# Mutating a minibinder against a Rhodobacterales phosphoribosyltransferase

The starting design is a 65-residue, three-helix minibinder that rests mainly by its second helix against a phosphoribosyltransferase from Rhodobacterales.

Target: MDNTDTRFADRVDAGQQLAARLADMNLDRPIIFALPRGGVPVAAEIAERLKAPLDLILVRKIGAPNNPELALGAIAEGGDQEVIINEDVWMMTRTEPVYFNEAKAAQEEELVRRQERYLGDRARLDPKDRTVVVVDDGVATGATMKAALTALNKRGARRVIVALPVGPEDTLHGLSDMADDIVCLRRMVQFHGVGEFYRDFHQLSDDETVALLNRQDASS

Starting design: HLTIEEQNEARAREILQEGKETLARYKGKPEHIIRVEMAAVLEKTGNPEVKKQLMKDLEEALAAQ

Computed backbone of the complex, before any changes:
Amino acid sequence: MDNTDTRFADRVDAGQQLAARLADMNLDRPIIFALPRGGVPVAAEIAERLKAPLDLILVRKIGAPNNPELALGAIAEGGDQEVIINEDVWMMTRTEPVYFNEAKAAQEEELVRRQERYLGDRARLDPKDRTVVVVDDGVATGATMKAALTALNKRGARRVIVALPVGPEDTLHGLSDMADDIVCLRRMVQFHGVGEFYRDFHQLSDDETVALLNRQDASS
Amino acid sequence: HLTIEEQNEARAREILQEGKETLARYKGKPEHIIRVEMAAVLEKTGNPEVKKQLMKDLEEALAAQ
């Protein structure tokens, strides 16, 4: 019965389709920012197709006390002032400020470790006055994407584009105030997770992530 | 077959039903556990009206305990 499997084969396939869609927009000197890890192979295909430079935007979720997958908020590299609070979750859980501050500090330390691991001495791209394309392999709740968008807007990006293979319509709508364009190949009403839209959705390793970044540096 | 509006309404009903089932399942548990479980349901939607109703249902259930 399933001879019309419509799932993406993998993140490379999704990225190639997304890249074709973005190419039609004739973007002015875009910079591609990937949310690691899953966004990197998607973004690499976009960067290659558009002949655009690729960088990461490092973000971390701040998880709830009894459910680390539940985001109380998120932080992006470069600042304590760039904390995004998921206000509905915060209000509903009534999490203690002491817990939040400790969890935030732990994630800030993890951000520093990830910056060293993925980026080291790599020259970072400046979004100021540029068109930026922010890429992930999909979106579920949008917490990390919101943190990335907030950071890039504050850093002076002229035009901010979200590029995603898949996401729920209501989450995408919630991002619309923070981006100039949202490009999403599959906007879903029924959504149970990003992975259901991929035939191969293996967990990316840090080594795979770094290898992709190094490959793009050679071609930029 | 359903329009987009009808699909959205059906999804809203599913999530609100999940909220009520969650409240029933965790009845009598400590308040902070109930809140976290309901927040996990809330995260399944971006619909502000559904979020408001989930919050209302939670507060009513906690007040009854």

All structures and binding changes here are computed predictions, unconfirmed by measurement.

Binder residues R35, A39 and L42 in helix 2, with M55 and L58 in helix 3, gather around target M92. Binder K51 pairs with target D88, the loop between these helices hydrogen-bonds to target D170, and Q7 in helix 1 meets target V189. Each variant is built on the current lead, initially this design, and compared with it.

## R35W+M38Y

In helix 2, R35 hydrogen-bonds to the backbone of target M92 and lies against target M92, T93 and R94, while M38 only grazes target M92. Does R35W+M38Y improve complementarity at the interface?

Result: No, predicted binding is far worse, and no reliable bound arrangement emerges. Losing the arginine's hydrogen bond or adding two bulky rings could be responsible.

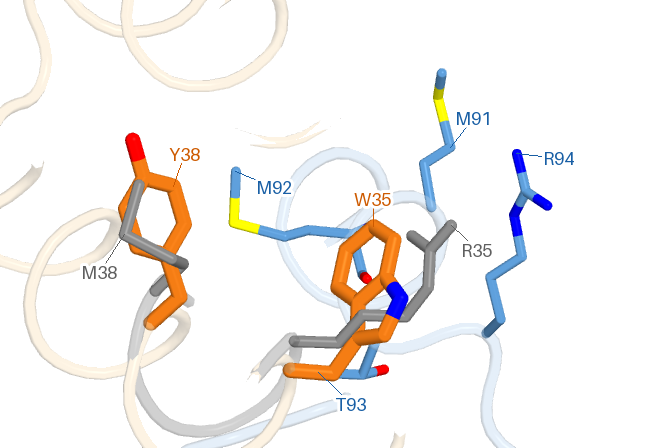
R35W+M38Y overlaid on the lead's pose, with old side chains gray, new ones orange and target M91, M92, T93 and R94 blue. The close-ups each come from a single predicted structure, whose polar contacts are dashed; only those that persist from model to model count as bonds in the text.

## L54E

L54 in helix 3 makes only glancing contact with target M92. Would the L54E variant outcompete the current lead?

Result: No, it is predicted to lose badly. It finds no convincing placement, perhaps because a charge here disturbs the binder's own hydrophobic packing.

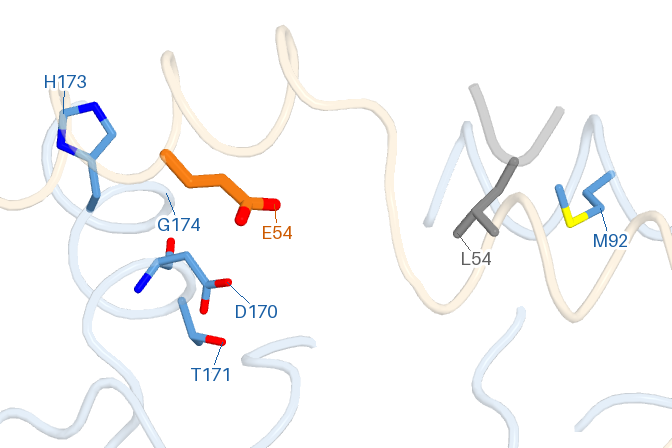
L54E overlaid on the lead's pose, with target M92, D170, T171, H173 and G174.

## R35Y+A39W

R35 holds the backbone of target M92, and the small A39, a helical turn away, fits against target L70 and M92. Would R35Y+A39W hurt the binder's grip?

Result: Yes, the modelled grip weakens greatly, leaving the binder's position uncertain. Tryptophan may not fit the alanine's space, though replacing R35 could be enough by itself.

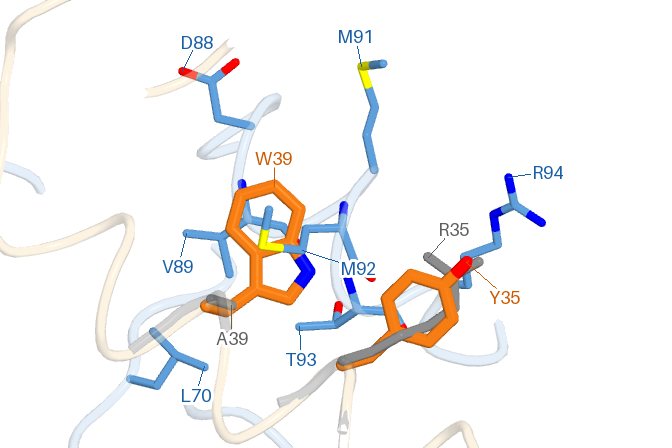
R35Y+A39W overlaid on the lead's pose, with target residues including L70, M92 and R94.

## N47D

N47, in the loop after helix 2, brushes target D170. What happens to binding with N47D?

Result: Very little, by prediction. D47 makes no lasting target contact, and binder T45 loses its hydrogen bond to target D170, which suggests that this bond contributes little. The mutation is not kept.

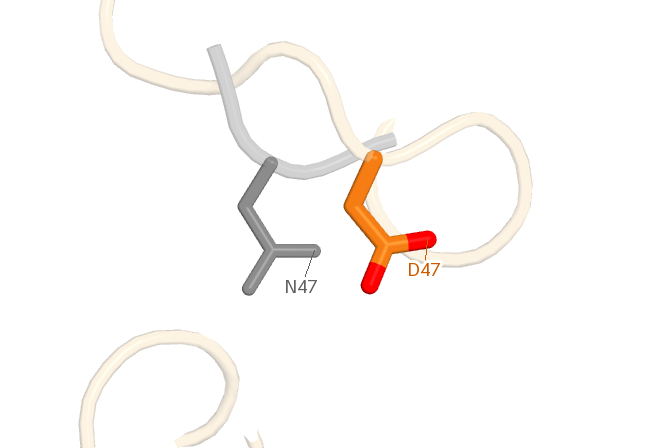
N47D, with no target residue near enough to draw.

## M38Y+A40W

In helix 2, M38 skims target M92, and A40 skims target N67 and L70. How does M38Y+A40W affect the bound state?

Result: The computed bound state is strongly destabilised and has no well-defined geometry. The larger side chains may crowd the interface or the binder's fold, but neither can be blamed individually.

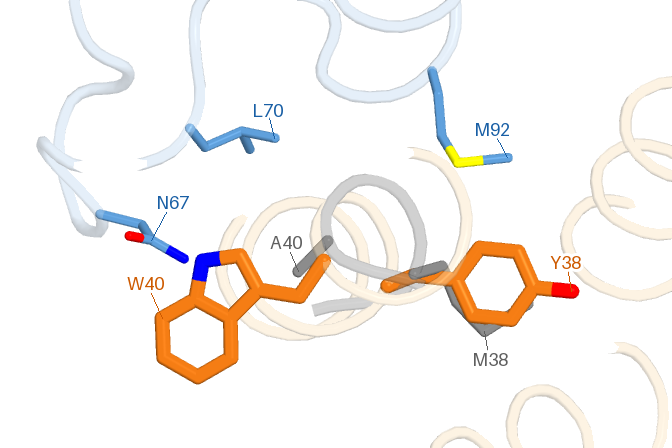
M38Y+A40W overlaid on the lead's pose, with target N67, L70 and M92.

## R35M

R35 bonds to the backbone of target M92 but also sits near the like charge of target R94. Methionine is long and uncharged. What is the impact of R35M on binding?

Result: Strongly negative in the prediction, with no dependable pose. The arginine's hydrogen bond and fit probably outweigh any repulsion.

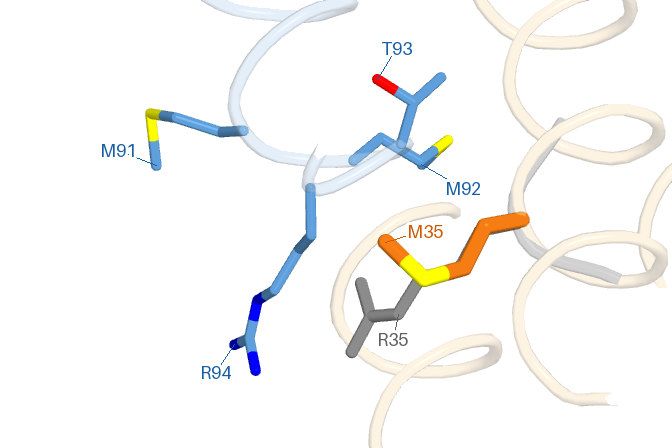
R35M overlaid on the lead's pose, with target M91, M92, T93 and R94.

## I33W

I33 in helix 2 just reaches target N66. Does I33W improve complementarity?

Result: No, predicted binding is about the same, and the current lead stays. W33 forms no persistent target contact, so its extra surface apparently goes unused.

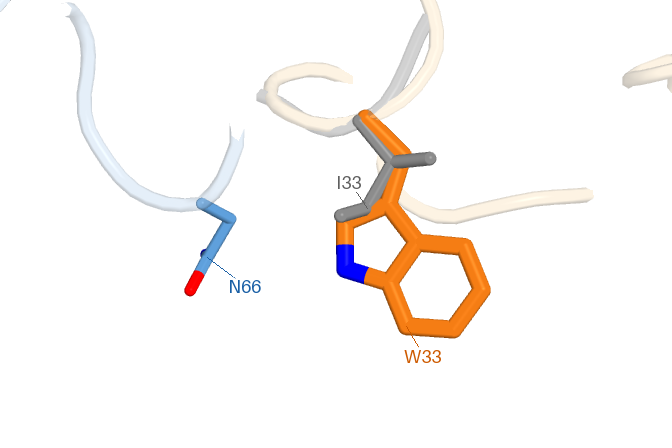
I33W, with target N66.

## N8K

N8 in helix 1 lightly touches target V189. Would the N8K variant outcompete the current lead?

Result: Yes, it is predicted to, and it becomes the current lead. K8 rests against target V189, and binder R11 gains contact with target Q190. Lysine's long hydrocarbon stem probably suits the valine better than a short, polar asparagine does.

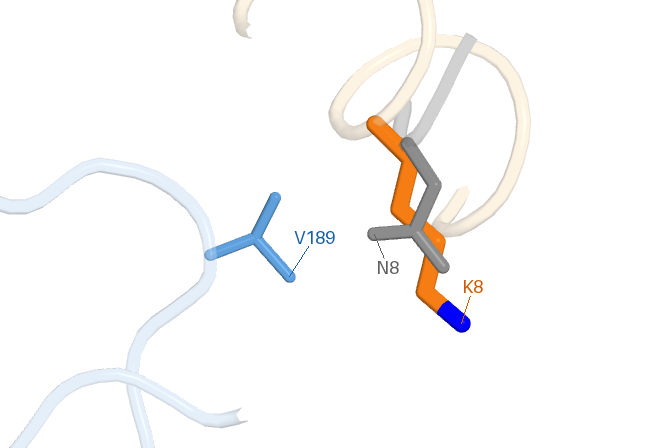
N8K, with target V189.

## K51L

K51 in helix 3 lies against target D88 and forms a salt bridge with it. Would K51L hurt the binder's grip?

Result: Yes, binding is expected to weaken sharply, and no trustworthy pose remains. Leucine cannot form the salt bridge and probably leaves the acid without a partner.

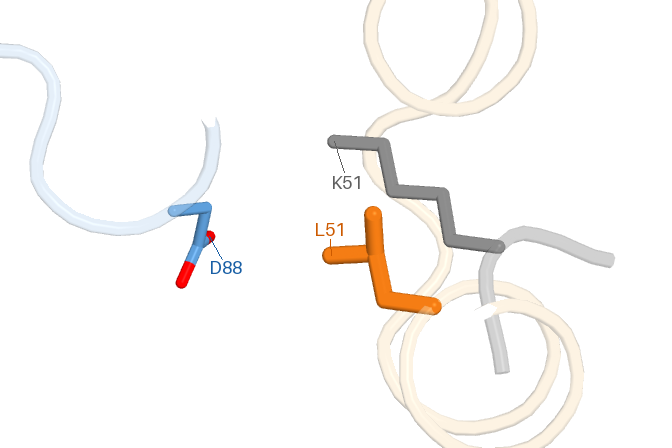
K51L, with target D88.

## A40N+E43V

In the current lead's helix 2, A40 grazes target N67 and L70. E43 sits against target L70 and T141 and hydrogen-bonds to the backbone of target A71. What happens to binding with A40N+E43V?

Result: Predicted binding improves, and both mutations are carried forward. N40 hydrogen-bonds to target N67, while V43 gives up the backbone bond but still meets target L70 and T141. The gain could come from the new bond, from removing a charge beside a leucine, or from both.

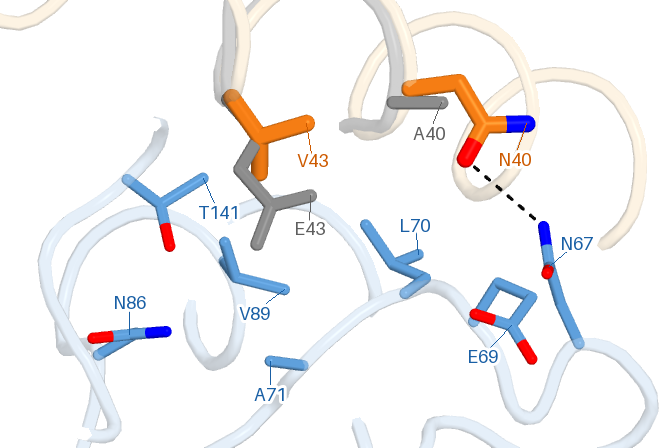
A40N+E43V, with target residues including N67, L70, A71 and T141.

## R11W+M55F

R11 in helix 1 now hydrogen-bonds to target H192 and the backbone of target F191. M55 in helix 3 leans on target M91 and M92. How does R11W+M55F affect the bound state?

Result: The modelled bound state is greatly stabilised, and both mutations join the current lead. W11 spreads across target V189, Q190, F191 and H192, while F55 keeps both methionine contacts and adds target D88. Broad aromatic faces plausibly bury more surface, although each ring's share of the gain is unknown.

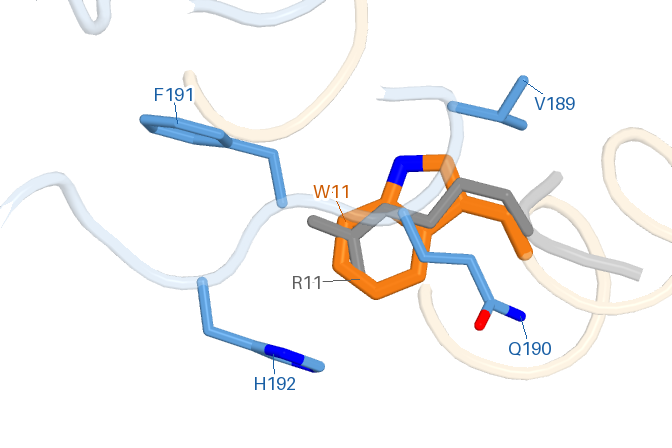
R11W, with target V189, Q190, F191 and H192.

## T45S+L58K

Loop residue T45 now scarcely reaches target D170, and L58 in helix 3 rests on target M92. What is the impact of T45S+L58K on binding?

Result: Negative, by prediction, so neither is kept. S45 has no stable target contact, K58 still meets target M92, and binder M38 now presses on that methionine too. A charge in this hydrophobic cluster may be costly, but the contacts do not settle the cause.

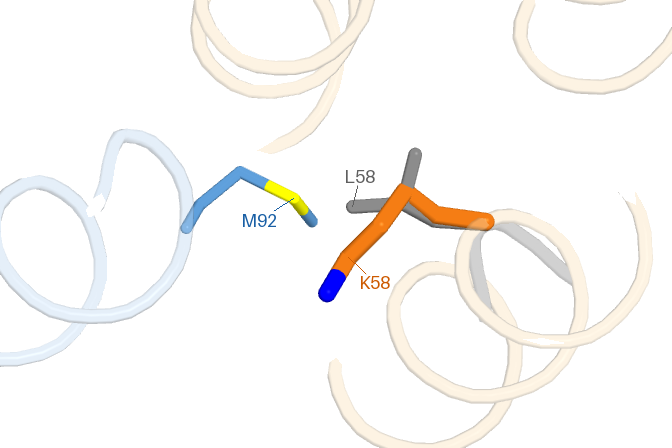
L58K, with target M92.

## K29Q+N47D

Both positions lie in loops, where K29 has no regular target partner and N47 brushes target D170. Does K29Q+N47D improve complementarity?

Result: No, computed binding is essentially unchanged, and the current lead stands. Q29 remains unengaged and D47 only brushes target D170, so both seem peripheral.

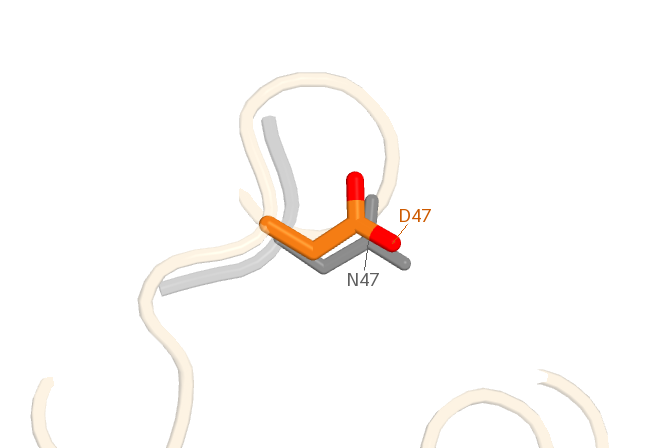
N47D, with no target residue within drawing range.

## F55W

F55 in helix 3 covers target D88, M91 and M92. Would the F55W variant outcompete the current lead?

Result: Plausibly not; they are predicted to be evenly matched, so F55 stays. W55 retains only the two methionines. Binder E31 gains a salt bridge with target R94 and binder V36 meets target T93, but A39 loses contact with target L70 and N40 loses its bond to target N67. These changes may cancel out.

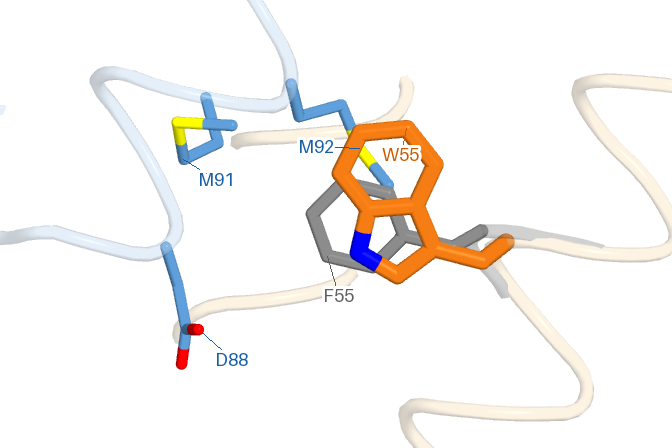
F55W, with target D88, M91 and M92.

## R35E+L42R

In helix 2, R35 still bonds to the backbone of target M92, and L42 nestles against target D88, V89 and M92. Would R35E+L42R hurt the binder's grip?

Result: Yes, predicted binding falls steeply, with no credible docked arrangement. Although each new charge has an opposite one nearby on the target, losing the arginine's bond or the leucine's packing probably matters more.

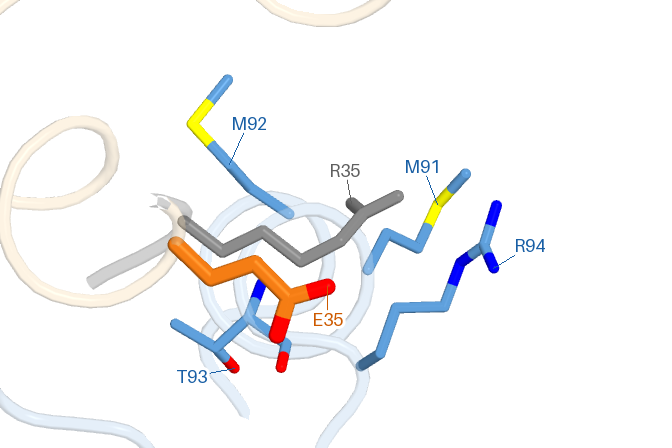
R35E overlaid on the lead's pose, with target M91, M92, T93 and R94.

## R35E

Here L42 stays, and only R35, lying along target M92, T93 and R94, is changed. What happens to binding with R35E?

Result: It is predicted to become much weaker, and the mutation is dropped. E35 still touches target T93 and R94, and both it and binder E31 form salt bridges with target R94. However, E35 neither bonds to nor touches target M92, a loss that the charge pairing apparently cannot repay.

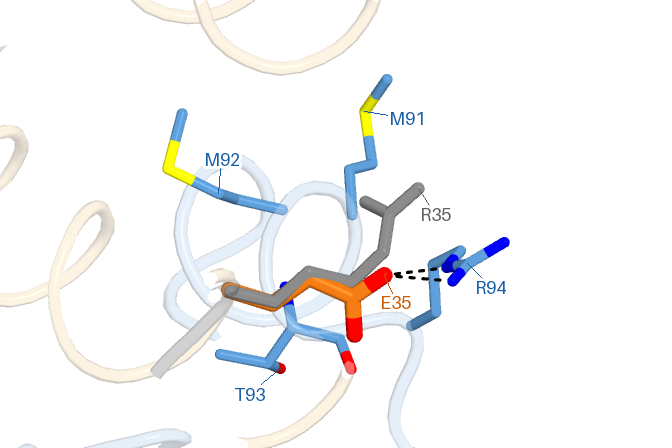
R35E, with target M91, M92, T93 and R94.

## The final design and what this target wants

The best design carries N8K+R11W+A40N+E43V+M55F. It has a confidently modelled interface and is predicted to bind far better than the start.

Final design: HLTIEEQKEAWAREILQEGKETLARYKGKPEHIIRVEMANVLVKTGNPEVKKQLFKDLEEALAAQ

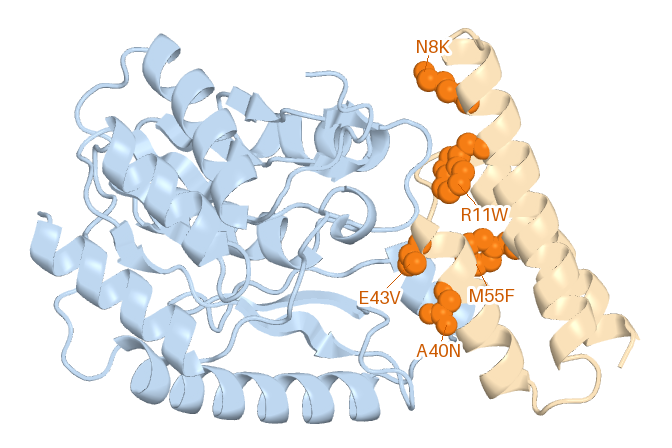
The final complex, with the target pale blue, the binder pale orange and side chains that differ from the start as orange spheres.

The predictions favor a hydrophobic cradle for target M92, built from binder A39, L42, L58 and F55, where tryptophan does about as well as phenylalanine. At its edges they favor arginine at 35, bonding to the backbone of target M92, and lysine at 51, pairing with target D88.

On helix 1, they favor the long K8 and aromatic W11 against the target loop from V189 to H192. On helix 2, they favor polar N40 facing target N67 and compact, nonpolar V43 beside target L70 and T141. The gains from N40 with V43, and from W11 with F55, are predicted only as pairs.

They argue against replacing R35, even to complement target R94, and against leucine at 51 or glutamate at 54. Pairs of bulky aromatics among positions 35, 38, 39 and 40 also fare poorly, as do the double mutants that place a charge at 42 or 58. The variants with changes at 29, 33 and 47 make little predicted difference.